The target is dihydroneopterin aldolase from Zymomonas.

Target sequence: MSDTIFRPESARGLIPDHLQPTTYVLHVEDLMLMAAIGFHSHELDKRQRVLVNLDIELEKAVLPTNDDINADFWNYDYIHQTLSELVEKRRFNLQETLAQEIYDLIAARAHVRRIKVFVRKPDAYQDCQSVGVSLSNFPN

Starting minibinder sequence: MSIKERNVAIFKAILKEALELIEKGENVKKEFLQMREAHTQMNDEHKAEIEELKGKDEEKRKEVKEDAKEGEKESSKIAIDFVNKAHEN

Predicted starting complex, target first:
């Protein structure tokens, strides 16, 4: 039998160990930012919609053990505020650069194990929903 | 000093060191790791203090909650500066 530390997983569950969750992932879907992005002449001096999708795996041990709003500082207010400040602070030529900077900002946070960033421009072309880029260290 | 004030000072010191290294053309991977560790320390300290005050001093508990929110805002600005400068090269 494994000598797994009891407290986080066992203290939370009514269910057998093999049914206990093994991962803790936060999701943000289509967070809209108005970004100064692109290097084409029609993209200079204006902002366009960018949609950001994030999957952020945290260490399982930090999963809240009760319904106490003060137990978890990972919340969507932080993500929205930080990404808004990032795109307000500077202009980007490439979606890859924006995606990498978002990735690095998330990687700088406590308890982060894995990150996927998917950035897309929904208004770039009439004949597709969007064009975008993703960066990820999730396993395949 | 509050938990935020002490830890934000650590964040600022890390950024200052990183900017000096960037000026010399040196990498800042160690400083990035230090910034992540500093965020972990601040987050854990706030969480612990908020839990300790539960049911004991709710006014102080509110003050620590606001300190935590301000700390997240200030550390986010420092992290943005770090990441921007690291990618300018």
């Amino acid at each position: 039998m494994s000598d797994t530390i009891f407290r986080p997983e066992s203290a939370r569950g009514l269910i057998p160990d093999h049914l206990q969750p093994t991962t803790y992932v936060l999701h943000v879907e289509d967070l809209m930012l108005m970004a100064a992005i692109g290097f084409h002449s029609h993209e200079l001096d204006k902002r366009q919609r960018v949609l950001v999708n994030l999957d952020i795996e945290l260490e399982k041990a930090v999963l809240p053990t009760n319904d106490d709003i003060n137990a978890d500082f990972w919340n969507y207010d932080y993500i929205h505020q930080t990404l808004s400040e990032l795109v307000e602070k500077r202009r980007f030529n490439l979606q890859e650069t924006l995606a990498q900077e978002i990735y690095d900002l998330i990687a700088a946070r406590a308890h982060v194990r894995r990150i996927k960033v998917f950035v897309r421009k929904p208004d770039a072309y009439q004949d597709c929903q969007s064009v975008g880029v993703s960066l990820s260290n999730f396993p395949n | 000093m509050s938990i935020k004030e002490r830890n934000v000072a650590i964040f600022k010191a890390i950024l200052k060191e990183a900017l000096e290294l960037i000026e010399k053309g040196e990498n800042v991977k160690k400083e990035f790791l230090q910034m992540r560790e500093a965020h972990t320390q601040m987050n854990d300290e706030h969480k612990a203090e908020i839990e300790e005050l539960k049911g004991k001093d709710e006014e102080k508990r509110k003050e620590v909650k606001e300190d935590a929110k301000e700390g997240e805002k200030e550390s986010s600005k420092i992290a943005i500066d770090f990441v921007n400068k690291a990618h300018e090269n």

However plausible they look, all structures and binding effects described here are computed predictions, not measurements.

The first mutant, R61->S, ranks far lower than the starting design, which is its parent. In binder helix 3, R61 forms a salt bridge with D68 in a target loop. Serine has neither the charge nor the reach for this, which may be why the mutant cannot be placed reliably on the target.

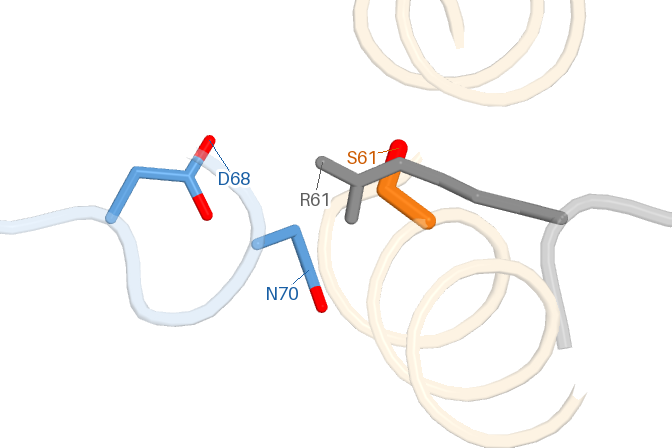
R61->S overlaid on the parent's pose near target D68 and N70, with the old side chain gray, the new one orange and target residues blue. Only one of the repeated predictions is pictured each time, with dashes for its possible hydrogen bonds; the text follows the consensus of the predictions, so the two can differ.

K54->E, in a binder loop, ranks about level with the parent and is not kept. A salt bridge to target D68 gives way to two neighboring negative charges. Elsewhere on the binder, T40 loses target A110, but E51 no longer sits close to D68 and S75 gains a hydrogen bond to target R109. These shifts may offset one another, and the K54 bridge appears dispensable.

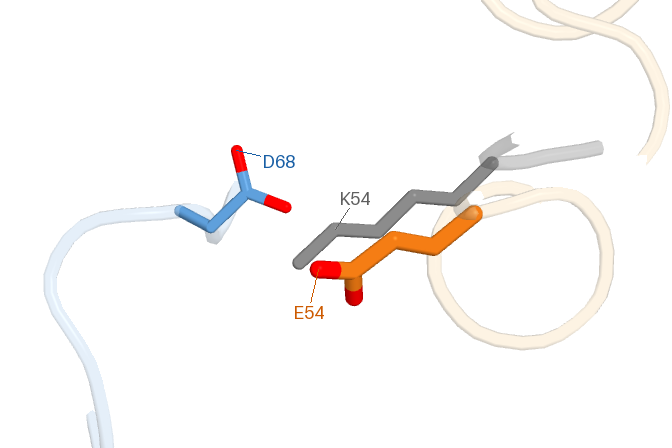
K54->E beside target D68.

With H87->T, the design is a poorer predicted binder, so the parent stays. H87, near the end of binder helix 3, rests against target E101 and hydrogen-bonds to D104. The shorter threonine touches and hydrogen-bonds to E101 but loses D104. That loss is the likely cost, despite a new hydrogen bond from binder N43 to target H111.

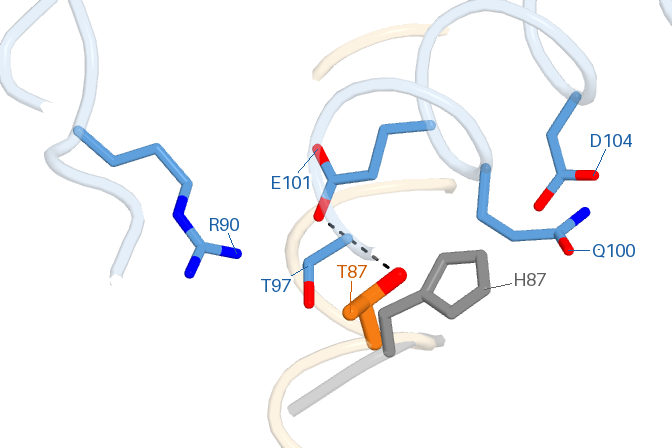
H87->T among target Q100, E101 and D104.

R61->N is far inferior to the parent by the score, and is dropped. No dependable bound arrangement emerges. Asparagine, like serine, is polar but short and neutral, so both replacements suggest that target D68 calls for a long, positively charged partner at this position.

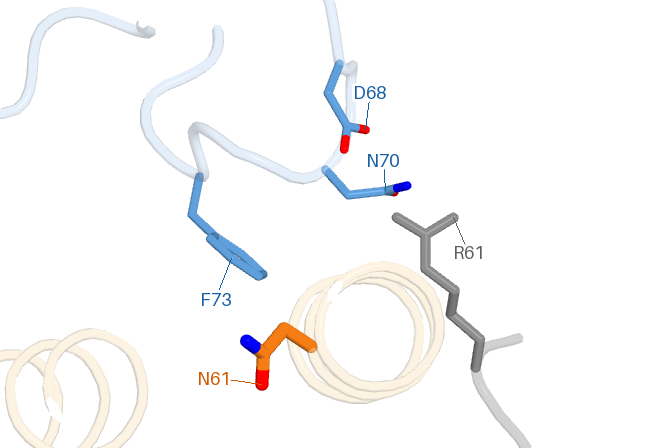
R61->N superimposed on the parent's pose, with target D68, N70 and F73.

The mutant H39->N ranks far below the parent. From binder helix 2, histidine lies against target R109 and A110, hydrogen-bonding to R109 and to the A110 backbone. The mutant's placement is uncertain, but asparagine probably cannot supply both the ring's packing surface and its bonding geometry. H39 stays.

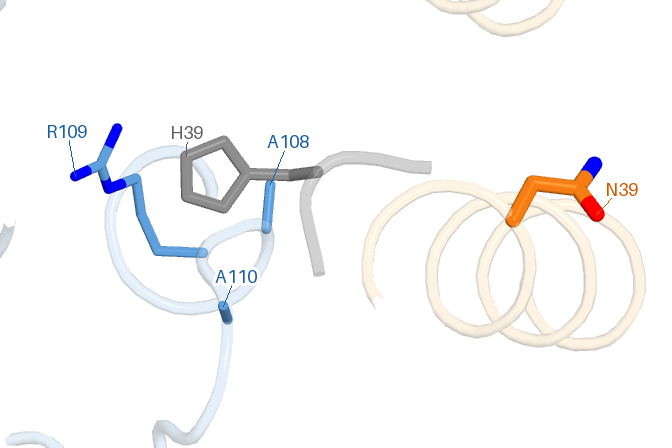
H39->N laid onto the parent's pose beside target A108, R109 and A110.

N84->V gives a much poorer predicted binder, and the parent is unchanged. N84, in binder helix 3, only grazes target L86, K89, R90 and E101, and the valine mutant has no trustworthy pose. Such faint starting contacts do not explain so large a drop.

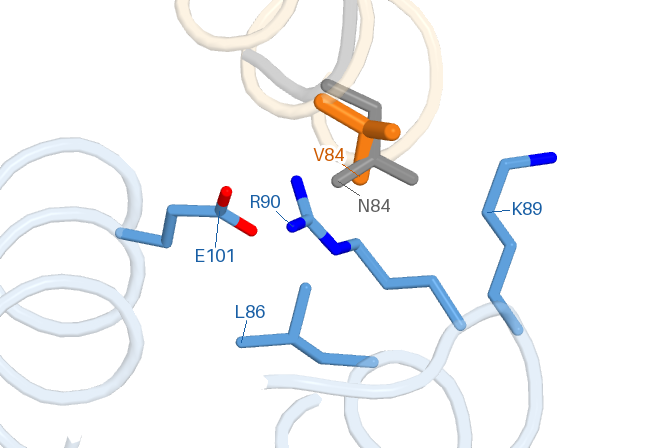
N84->V with target L86, K89, R90 and E101.

Next, V83->K ranks far lower and is set aside. The helix 3 valine nestles against E101, D104 and L105 on a target helix. Lysine might seem suited to the two acids, yet the model finds no convincing complex. The site probably needs a compact nonpolar group against L105 and the acids' carbon atoms, with little room for a long charged chain.

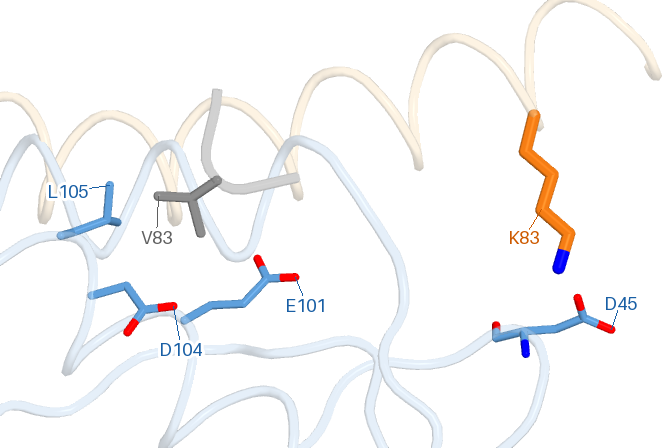
V83->K overlaid on the parent's pose near target E101, D104 and L105.

By the score, R36->A is inferior to the parent. R36 reaches from binder helix 2 to hydrogen-bond with the backbone of target A107, R109 and V112, where a helix ends and carbonyl groups tend to be available. Alanine preserves the packing against target A108 but makes none of these bonds, which likely explains the decline. Binder T40 also loses target A110, and the parent stands.

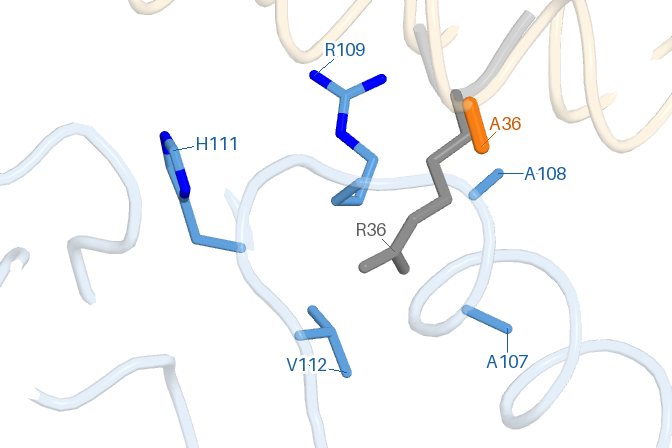
R36->A with target A107, A108, R109 and V112.

N84->Q leaves the ranking essentially unchanged. Where asparagine made only glancing contact, the longer glutamine lies against target L86 and R90 and hydrogen-bonds to E101 and the L86 backbone. Binder S76 also gains a hydrogen bond to target Y78. The added contacts bring no clear benefit, perhaps because ordering and desolvating a flexible polar chain has its own cost. The replacement is not carried forward.

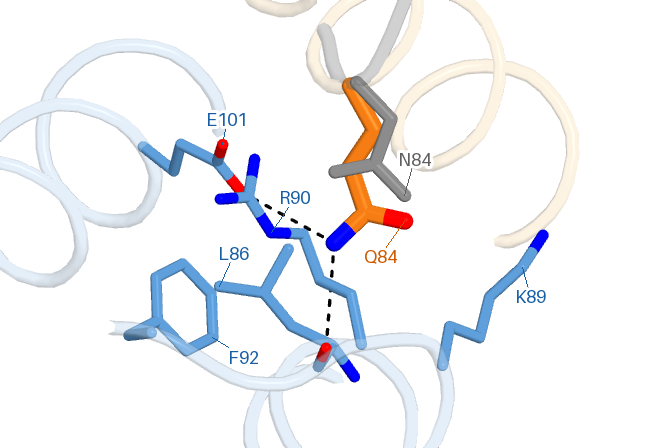
N84->Q among target L86, R90 and E101.

A68->S is a far poorer predicted binder than the parent and is discarded. The alanine methyl on binder helix 3 touches the ring of target F73. Serine adds only a hydroxyl, yet the complex can no longer be modelled with confidence. A polar group without a partner may be costly against this aromatic surface.

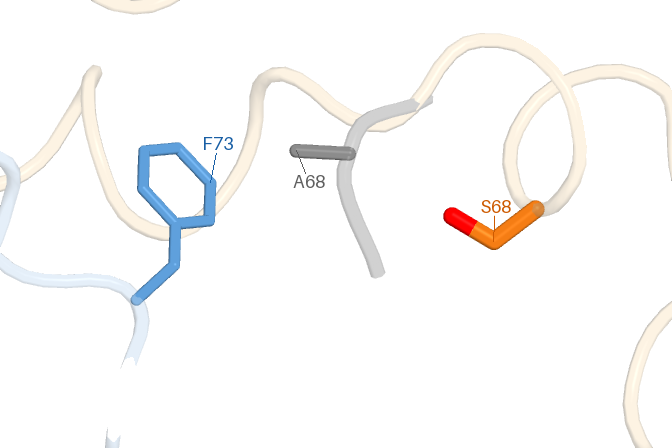
A68->S superimposed on the parent's pose beside target F73.

The replacement R36->Y ranks far lower, so R36 remains. Tyrosine cannot reproduce arginine's fan of hydrogen bonds to the target backbone, and no reliable pose results. Alanine also lacks those bonds but costs less, which suggests that the rigid ring adds a problem of fit.

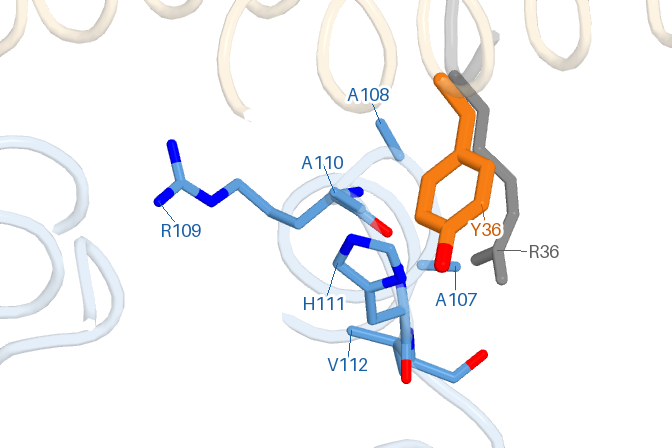
R36->Y laid onto the parent's pose near target A107, A108, R109 and V112.

N43->V ranks higher and becomes the parent. On binder helix 2, asparagine lay against target F73, whereas valine settles against target A110. Both neighbors are nonpolar, so a small hydrophobic side chain plausibly suits this spot better than an amide. The unfavorable approach of binder E51 to target D68 also disappears in this model.

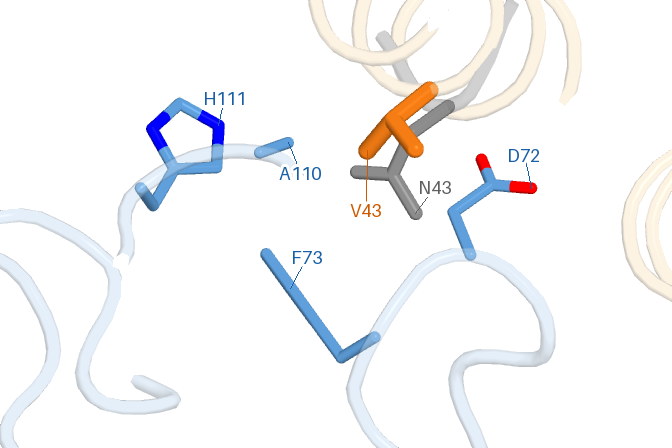
N43->V with target F73, A110 and H111.

S75->F is superior by the score to the V43 parent and is carried forward. The helix 3 serine had no consistent target contact, while phenylalanine reaches target A108. Covering this small nonpolar patch probably accounts for the gain, even though binder F32 loses its contact with target D104.

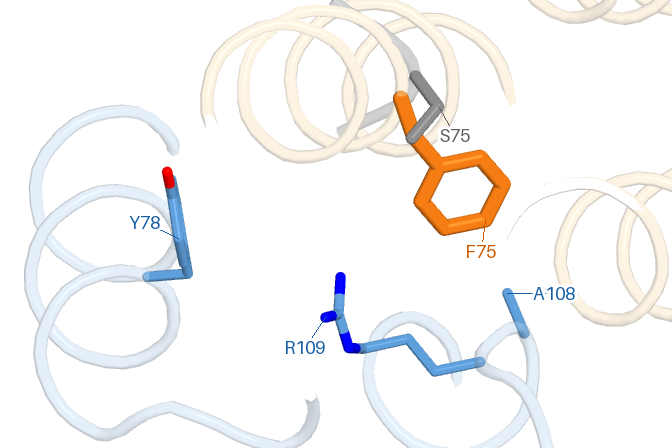
S75->F near target Y78, A108 and R109.

Against the parent carrying V43 and F75, F75->L ranks lower. Leucine holds no lasting contact with A108 or any other target residue, and binder I80 loses target L86. Hydrophobicity alone seems insufficient here, since neither serine nor leucine spans the gap as the ring does. F75 is retained.

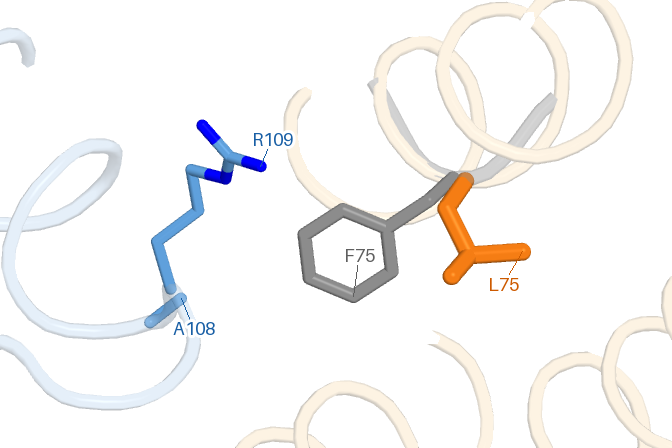
F75->L beside target A108 and R109.

The combined mutant L33->A/H46->F/K47->R is comparable to the parent by the score and is not adopted. All three positions lie in binder helix 2. Position 33 has no stable target contact in either form, while 46 and 47 lean on target F73 before and after. The unchanged contacts fit the outcome, although opposing effects could be hidden in the combination.

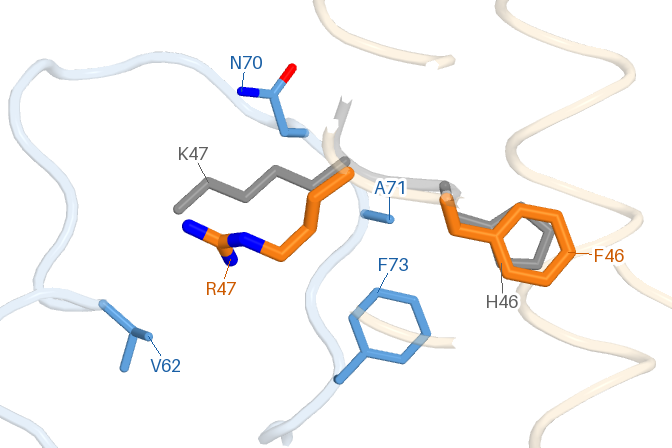
H46->F and K47->R around target N70, A71 and F73.

K47->M ranks neither clearly higher nor lower, and the parent keeps K47. Methionine maintains lysine's packing against target F73 and adds a contact with target F6, to no evident advantage. The positive charge at binder position 47 seems to matter little so long as a side chain covers the ring.

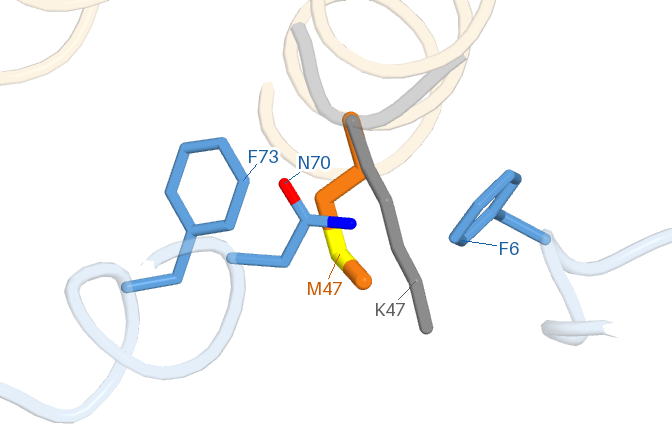
K47->M with target F6, N70 and F73.

K47->H/K65->I/N84->V yields a better predicted binder, and all three replacements are kept. Binder H47 continues to cover target F73. In helix 3, I65 rests on target N70, where the parent's lysine only skimmed D68, I69 and N70. Binder V84 packs against target R90 in place of asparagine's faint contacts. No single replacement can take the credit. N84->V alone ranked far lower in the starting design, so its effect may depend on its companions or on V43 and F75; the contacts do not settle which.

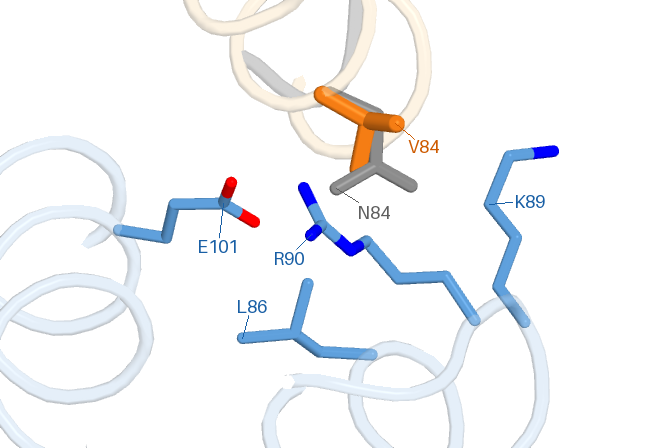
N84->V in the combined mutant, with target L86, K89, R90 and E101.

This last mutant is the best design overall. It carries N43->V/K47->H/K65->I/S75->F/N84->V, ranks far higher than the start, and has a confidently predicted interface.

Final minibinder sequence: MSIKERNVAIFKAILKEALELIEKGENVKKEFLQMREAHTQMVDEHHAEIEELKGKDEEKRKEVIEDAKEGEKEFSKIAIDFVVKAHEN

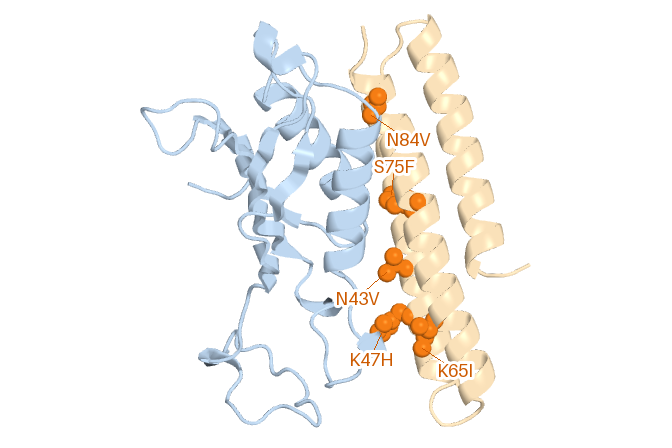
The whole final complex, with the target pale blue, the binder pale orange and side chains that differ from the start as orange spheres.

The predictions favor a binder whose helices 2 and 3 combine specific polar anchors with close nonpolar packing. The anchors are binder R36 against the backbone of target A107, R109 and V112, binder H39 against target R109 and A110, binder R61 paired with target D68, and binder H87 bonded to target D104. Every replacement tried at these positions ranks lower, which argues for preserving their reach and bonding groups.

For packing, the favored binder residues are valine at 43 beside target F73 and A110, alanine at 68 near target F73, phenylalanine at 75 over target A108, and valine at 83 against target L105. Binder H47, I65 and V84 are supported only as a set, on a parent that already has V43 and F75. Binder F32 and I80 also pack against the target helices, and binder E72 and D81 form salt bridges with target R109 and K89, though no mutant tests them.

Binder positions 47 and 54 tolerate the changes tried, and extra contacts alone need not improve predicted binding. The predictions disfavor shortening the polar anchors, or placing tyrosine at 36, serine at 68, leucine at 75 or lysine at 83.